# Reading a minibinder's interface with a Fis family regulator

Our target was a Fis family transcriptional regulator from Burkholderiaceae: MVRTIPFSQRSQTGRPRRSKSMLLPIPRAVANELALQVHLALAALRRGGTGDDARALLHAHVLAQSIAEAGYGVLEPEQVRAADAALIACFERGNTGGGWQLDEAGFEAVAQLVNVYDRQLQGAPLWALTEASERLERMGAGETSQQALRKSA

Our starting design was a minibinder of 67 residues: DPDERAFRLIASYVRRLAGYSPEEAAASFEDLLGFFRSHYRGRGVSPEKIERYARRLEALYRRFFAQ

Predicted structure:
């Protein structure tokens, strides 16, 4: 873990003061739509999806860990490791032409992660979501999914 | 309208089933409907509204396999 910053310390370290909207969760309708996107990507990987579905779940995995580090939602180390293993296996299968799919154990592991992320979207303040998103962008979330997986381990 | 946006997103996944075999498409569509109902019930959407959108998804699905 390169960075774990207490909530109050981040607001005091030379950054602009957070607006009132940054202290509140995003609108419920927006949170519901973002959660729906991830749940649909997960469902698609049950019988065969796309690399974009797997990528959406990888992004959610990274975001959920960052948001949990900010103090919102709980991810146990075993949950993180199980989701890592499942996504790595999914990408390895997809990248070798075997289809973009999660087996039953992998589906359950990623589903637990998705449920945590869904609750984070409903309840975490906007600043925590924003910082997680900015961190994901710095990790090169576009082109190199293998590097993101390695970093999340 | 957030519910219409949600419908369009789910409908995009239903359209992807057109590339599946009929048996795989049917199984996947059943899973998708079950998920849709459960997801929105958990968020307090009325049963009437959920079923209205589910019927629209069924109608869309049938179009791909009536051809």
């Amino acid at each position: 873990m390169v960075r774990t910053i207490p909530f109050s310390q981040r607001s005091q370290t030379g950054r602009p003061r957070r607006s009132k909207s940054m202290l509140l969760p995003i609108p419920r309708a927006v949170a519901n739509e973002l959660a729906l996107q991830v749940h649909l990507a997960l469902a698609a990987l049950r019988r065969g999806g796309t690399g974009d579905d797997a990528r959406a779940l990888l992004h959610a995995h990274v975001l959920a860990q960052s948001i949990a580090e900010a103090g919102y939602g709980v991810l146990e180390p075993e949950q993180v490791r199980a989701a890592d293993a499942a996504l790595i296996a999914c990408f390895e299968r997809g990248n070798t032409g075997g289809g973009w799919q999660l087996d039953e154990a992998g589906f359950e592991a990623v589903a637990q992660l998705v449920n945590v992320y869904d609750r984070q979207l409903q309840g975490a303040p906007l600043w925590a979501l924003t910082e997680a998103s900015e961190r994901l962008e710095r990790m090169g979330a576009g082109e190199t999914s293998q590097q993101a997986l390695r970093k999340s381990a | 309208d957030p519910d219409e946006r949600a419908f369009r997103l789910i409908a995009s996944y239903v359209r992807r089933l057109a590339g599946y075999s009929p048996e795989e498409a049917a199984a996947s569509f059943e899973d998708l409907l079950g998920f849709f109902r459960s997801h929105y019930r958990g968020r307090g959407v009325s049963p009437e509204k959920i079923e209205r959108y589910a019927r629209r998804l069924e109608a869309l699905y049938r179009r791909f396999f009536a051809q």

The site was a mostly helical face of the target, with Leu36 and Leu40 forming a hydrophobic middle. The binder's first helix laid Leu9, Ile10 and Tyr13 along it, while Arg5 and Arg16 made salt bridges to target Glu33 and Asp53. From the second helix, Phe35 and His39 met target Leu36, Asp31 paired with target Arg47, and Arg43 reached target Asn32 and Asp118.

These structures and all the binding effects were model predictions, so experiments might tell a different story. Each candidate made a single swap in the working design, meaning the best one so far, and was compared with it.

## The polar edges and the leucine patch

We began with binder Arg43 to Val. The arginine had packed against and hydrogen-bonded to target Asn32, besides forming a salt bridge with Asp118. The candidate was expected to bind about equally well, and the working design stood. Valine kept only the packing on Asn32, which suggested that the polar links added little.

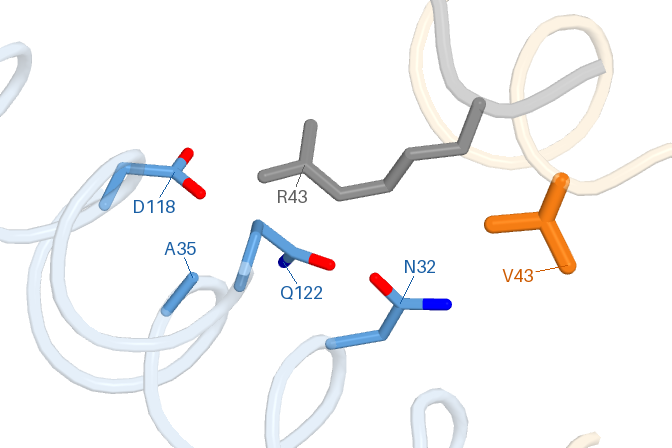
Binder Arg43 (gray) to Val (orange), with target Asn32, Ala35, Asp118 and Gln122 in blue. Here and below, any dashes link polar atoms that lie close in one sampled model; the discussion ignores those that don't recur across predictions.

Binder Asp31 to Tyr replaced the salt-bridge partner of target Arg47. This was expected to be a far weaker binder and was set aside. It could not be placed reliably on the target, but exchanging a small acid for a bulky, neutral ring plausibly cost an important charge pair.

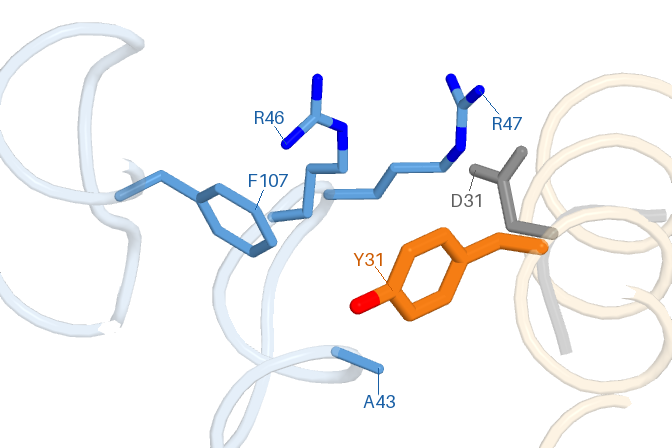
Binder Asp31 to Tyr, laid onto the earlier design's pose, near target Ala43, Arg46 and Arg47.

Next came binder Leu9 to Val, at a position nestled against target Leu36, Gln37 and Leu40. A weaker binder was expected, so leucine stayed. No trustworthy pose emerged, though the shorter valine may have lacked the reach to fill this patch.

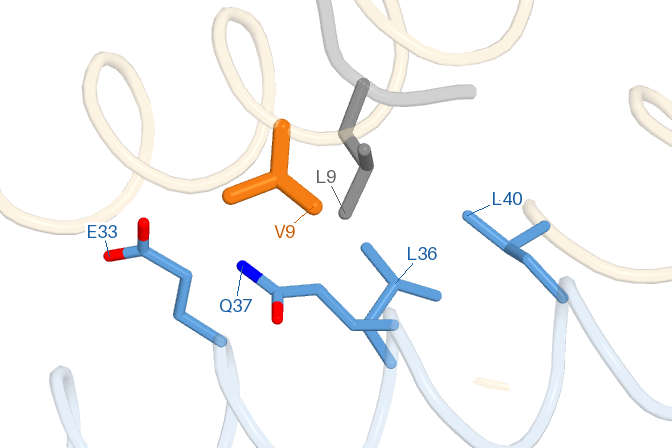
Binder Leu9 to Val, with target Glu33, Leu36, Gln37 and Leu40.

Binder Phe64 to Val took us to the third helix, where the ring had no lasting contact with the target. The candidate was expected to be a stronger binder and became the working design. Valine made no steady contact either, and binder Arg43 lost its bridge to target Asp118. The contacts did not explain the gain; perhaps the binder's own helices settled differently.

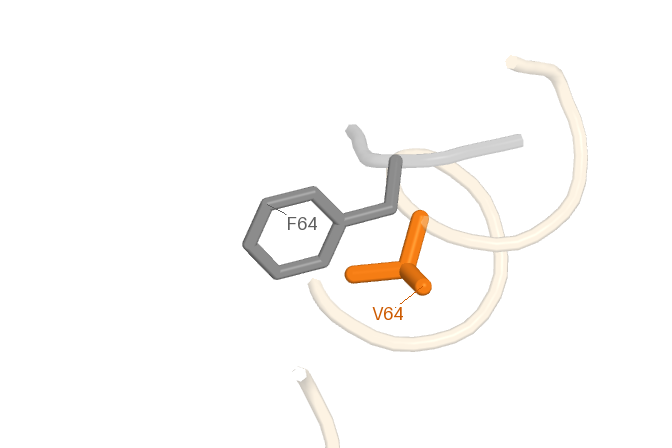
Binder Phe64 to Val, with no target residue close enough to draw.

Binder Leu9 to Asn returned to the side chain resting on target Leu36, Gln37 and Leu40. Here a far weaker binder was expected, and the swap was dropped. Asparagine only grazed target Glu33, Leu36 and Leu40, although binder His39 picked up target Ala35 and the bridge to Asp118 returned. A polar amide was probably a poor partner for two greasy leucines.

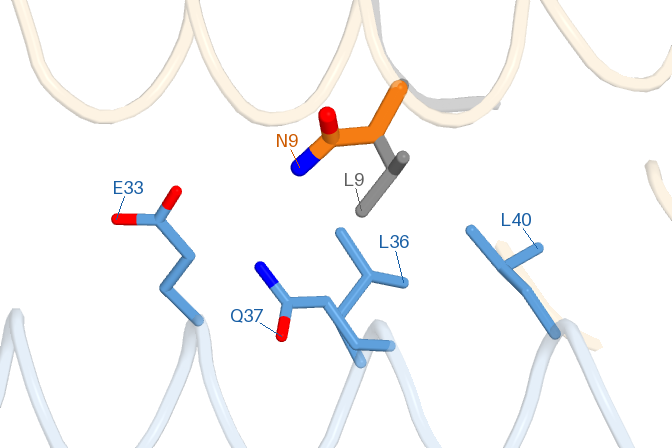
Binder Leu9 to Asn, beside target Glu33, Leu36, Gln37 and Leu40.

## The loop and the second helix

In the binder's loop, Tyr20 to Asn replaced a ring that just brushed target Ala44, Gly48 and Gly49. The candidate was expected to be a weaker binder, so tyrosine remained. Asparagine held no steady contact, and binder Leu9 traded target Leu40 for Glu33. That shift in the central packing may have mattered more than the light loop contacts.

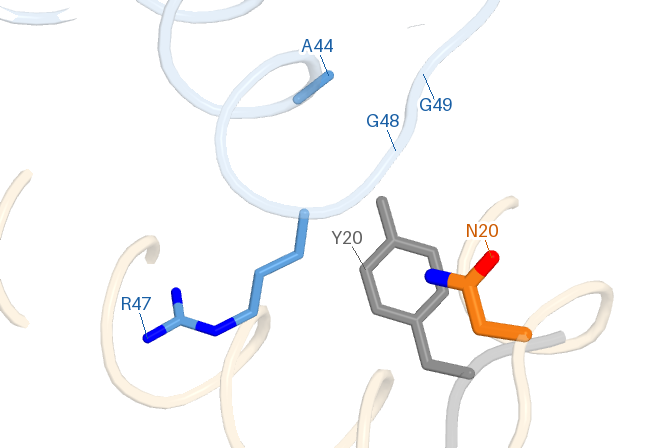
Binder Tyr20 to Asn, with target Ala44, Arg47, Gly48 and Gly49.

Then came binder Phe35 to Val, on the second helix, where the ring lay against target Leu36, His39 and Leu40. This was expected to be a far stronger binder, and Val35 joined Val64 in the working design. Valine kept target His39 and Leu40 while giving up Leu36. A compact hydrophobic group may have let the helices seat more comfortably, even while touching less.

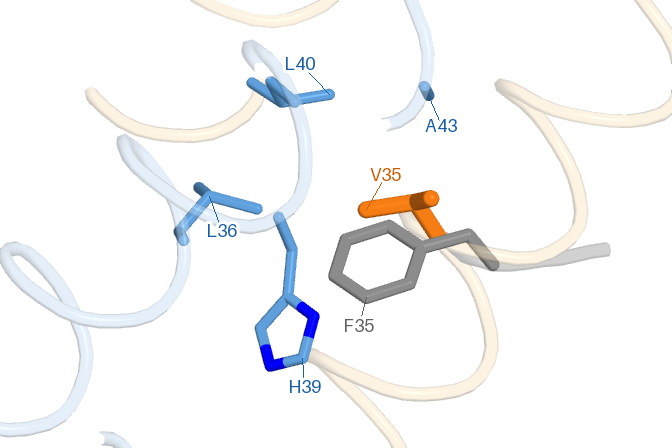
Binder Phe35 to Val, facing target Leu36, His39, Leu40 and Ala43.

Binder Asp31 to Ile put a branched hydrocarbon in place of the acid paired with target Arg47. The expectation was a far weaker binder, and aspartate stayed. Isoleucine leaned on target Ala43 and Arg46, but the salt bridge was gone. Together with the tyrosine result, this suggested that packing could not substitute for negative charge here.

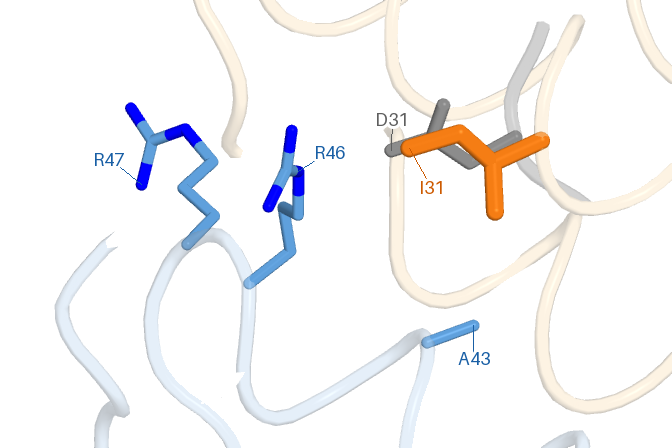
Binder Asp31 to Ile, with target Ala43, Arg46 and Arg47.

One helical turn away, binder Ala27 to Leu enlarged a methyl group that rested on target Arg47. This candidate was expected to be a far weaker binder and went no further. Its position on the target was uncertain, so crowding beside the arginine was only a plausible explanation.

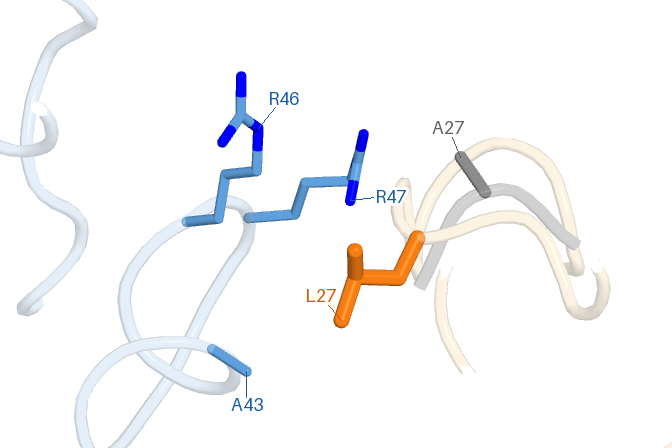
Binder Ala27 to Leu, laid onto the earlier design's pose, near target Ala43, Arg46 and Arg47.

Next door, binder Ser28 to Trp replaced a residue that scarcely reached target Arg47. A weaker binder was expected, and serine was retained. Tryptophan spread over target Ala43, Ala44 and Arg47, and binder Tyr20 gained a hydrogen bond to the backbone of target Gly48, while binder Ala27 lost touch with Arg47. The added contacts did not account for the outcome; the large indole may have fitted awkwardly.

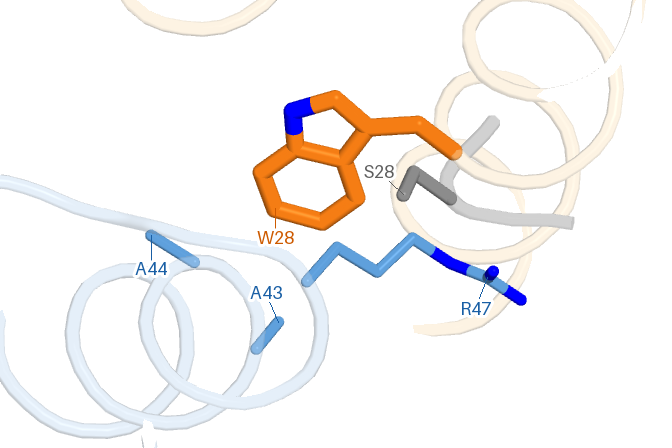
Binder Ser28 to Trp, beside target Ala43, Ala44 and Arg47.

Binder Phe36 to Ala removed a second-helix ring with no persistent target contact. The result was expected to be a stronger binder, so Ala36 was carried forward with both valines. Alanine had no steady partner on the target either, but binder Ser28 gained a hydrogen bond to target Arg47, and binder Asp31 added a salt bridge to target Arg46. Removing bulk possibly let this helix settle toward the arginines.

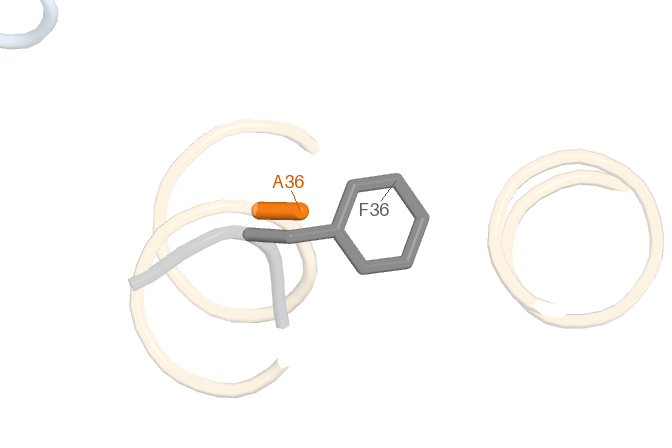
Binder Phe36 to Ala, with no target residue near enough to show.

## The two ends of the site

Binder Arg43 to Ile changed a side chain that by now simply lay against target Asn32. It was expected to be a comparable binder, leaving the working design unchanged. Isoleucine made the same contact, another sign that charge was probably dispensable here.

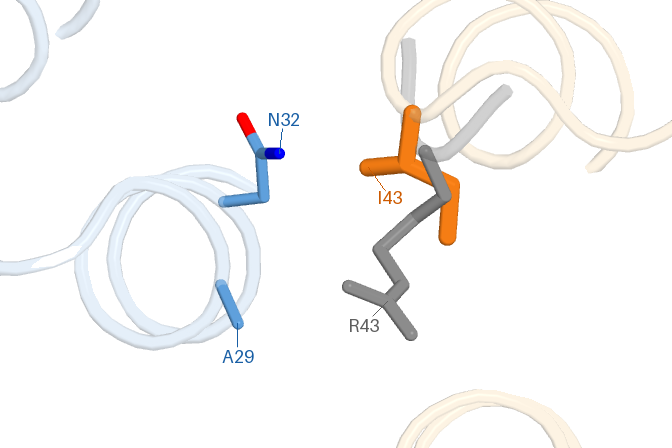
Binder Arg43 to Ile, with target Ala29 and Asn32.

At the opposite end, binder Tyr20 to Glu replaced a ring now resting on target Arg47. Predicted binding was about the same, and the swap was not adopted. Glutamate found no steady partner, and binder Asp31 lost its bridge to target Arg46. The ring therefore seemed inessential in this design. Nearby positive charge may have suited glutamate better than asparagine, although the two were tried in different working designs.

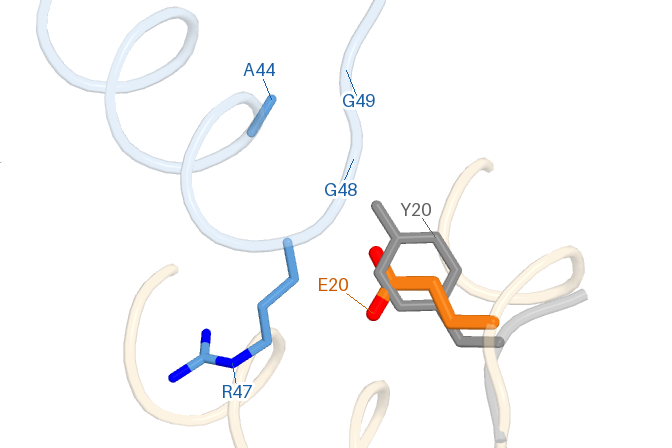
Binder Tyr20 to Glu, near target Ala44, Arg47, Gly48 and Gly49.

Binder Arg43 to Leu again altered the residue lying on target Asn32. Neither a stronger nor a weaker binder was expected, so arginine stayed. Leucine touched target Ala29 as well as Asn32, and the backbone of binder Gly42 gained a hydrogen bond to Asn32. Extra contacts at this edge apparently counted for little.

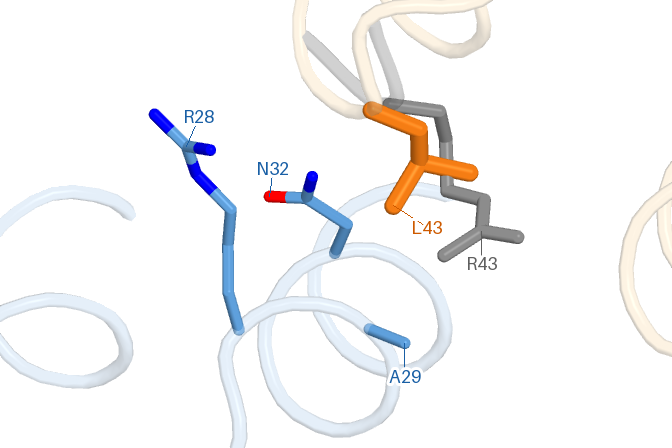
Binder Arg43 to Leu, with target Arg28, Ala29 and Asn32.

## The hydrophobic middle and its flanks

On the first helix, binder Ile10 to Phe changed a side chain tucked against target Leu36 and Leu40. This was expected to be a far weaker binder and was discarded. The ring still met both leucines, but binder Tyr20 and Ser28 lost their contacts with target Arg47, and binder Val35 lost target His39. Added bulk in the middle probably pushed other parts of the interface out of place.

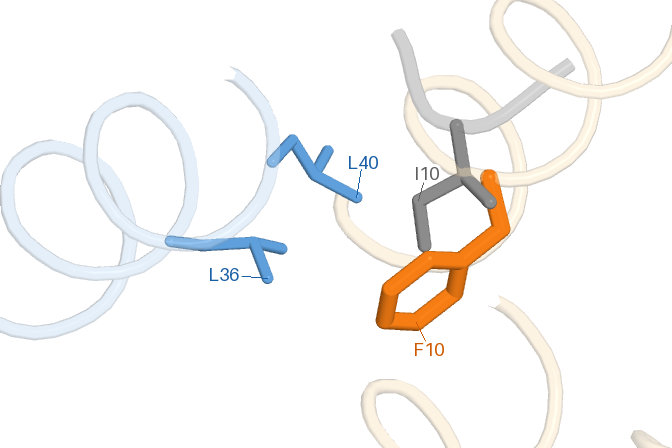
Binder Ile10 to Phe, facing target Leu36 and Leu40.

Binder Ser28 to Phe removed the hydroxyl of a residue now hydrogen-bonded to target Arg47. The candidate was expected to bind about as well, and serine remained. The ring covered target Ala43, Ala44 and Arg47, and binder Tyr20 hydrogen-bonded to the backbone of target Gly48. Meanwhile, binder Ala27 lost target Arg47 and binder Asp31 lost target Arg46. Gains and losses may have balanced with a ring smaller than tryptophan's, though the working design had also changed.

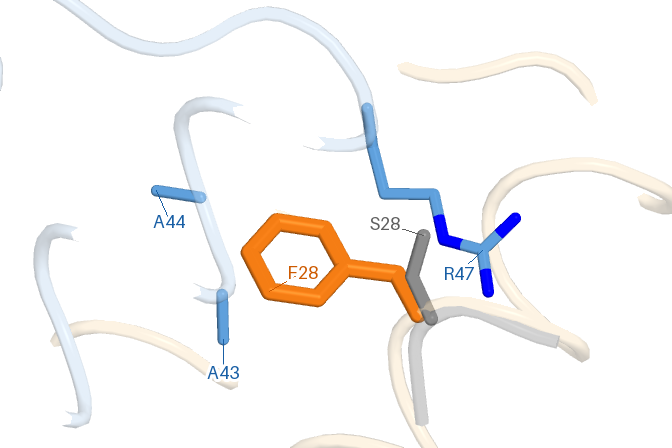
Binder Ser28 to Phe, with target Ala43, Ala44 and Arg47.

Binder His39 to Tyr exchanged rings at a position packed against target Asn32 and Leu36. A similar binder was expected, so histidine was kept. Tyrosine met the same residues, suggesting that either flat ring could cover this surface.

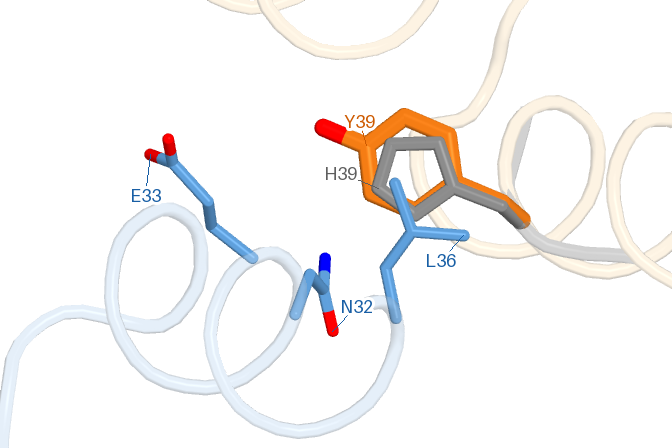
Binder His39 to Tyr, beside target Asn32, Glu33 and Leu36.

Binder Arg5 to Tyr replaced the first helix's salt-bridge partner for target Glu33. Expected binding was essentially unchanged, and the working design stood. Tyrosine lay against Glu33 instead. Either that packing compensated, or the bridge was worth little, as often happens with charge pairs exposed to water.

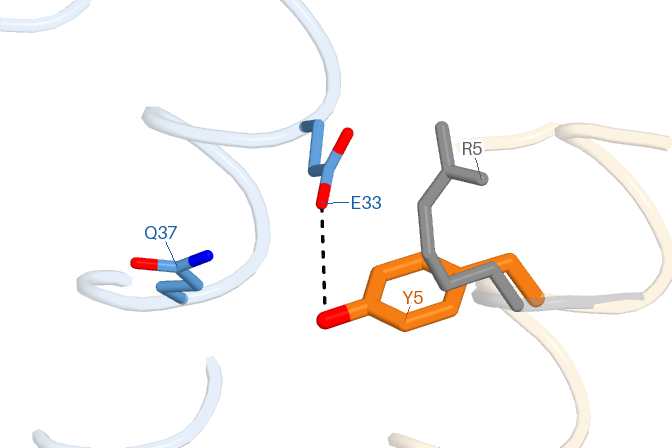
Binder Arg5 to Tyr, with target Glu33 and Gln37.

Binder Ala27 to Ser added a hydroxyl to the small side chain touching target Arg47. This was expected to be a roughly equivalent binder, and alanine stayed. Serine preserved the contact, although binder Asp31 lost its bridge to target Arg46. Set beside the leucine result, this suggested that small size mattered more than polarity.

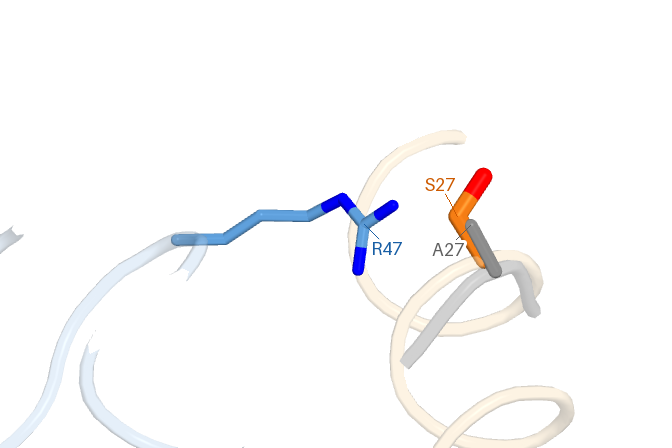
Binder Ala27 to Ser, next to target Arg47.

## The interface as a whole

The best design overall combined Phe35 to Val, Phe36 to Ala and Phe64 to Val. It was expected to be a far stronger binder than the start, and its interface was predicted with confidence.

Its sequence was: DPDERAFRLIASYVRRLAGYSPEEAAASFEDLLGVARSHYRGRGVSPEKIERYARRLEALYRRVFAQ

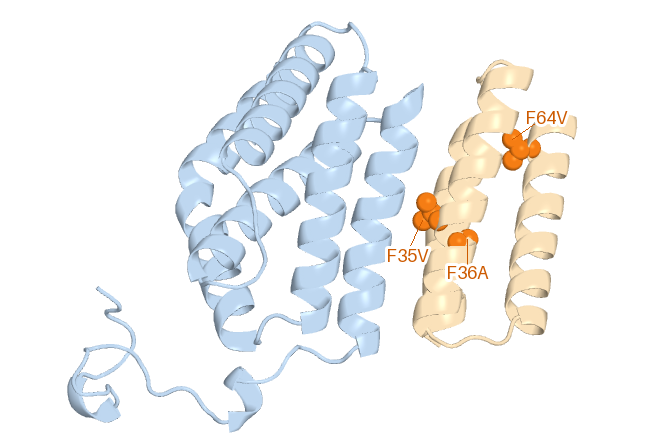
The whole final complex, with the target pale blue, the binder pale orange and the side chains that differ from the start as orange spheres.

So what did this target want from a binder? Over target Leu36 and Leu40, the predictions favored aliphatic side chains of well-matched size: leucine at binder position 9, isoleucine at 10 and valine at 35. Beside target Arg47, they favored an acid at binder position 31 and a small residue at 27. Binder Tyr13 and Arg16 held target Asp53 in both the starting and final designs, but neither was varied, so their worth went untested.

The predictions were more permissive at binder positions 5, 39 and 43, and mixed at 20 and 28, where glutamate and phenylalanine respectively were tolerated. They also favored smaller side chains than phenylalanine at binder positions 36 and 64, away from direct contact. The choices they argued against in the binder were a shorter or polar residue at 9, a phenyl ring at 10 or 35, asparagine at 20, bulk at 27, tryptophan at 28, and a large neutral residue in place of the acid at 31.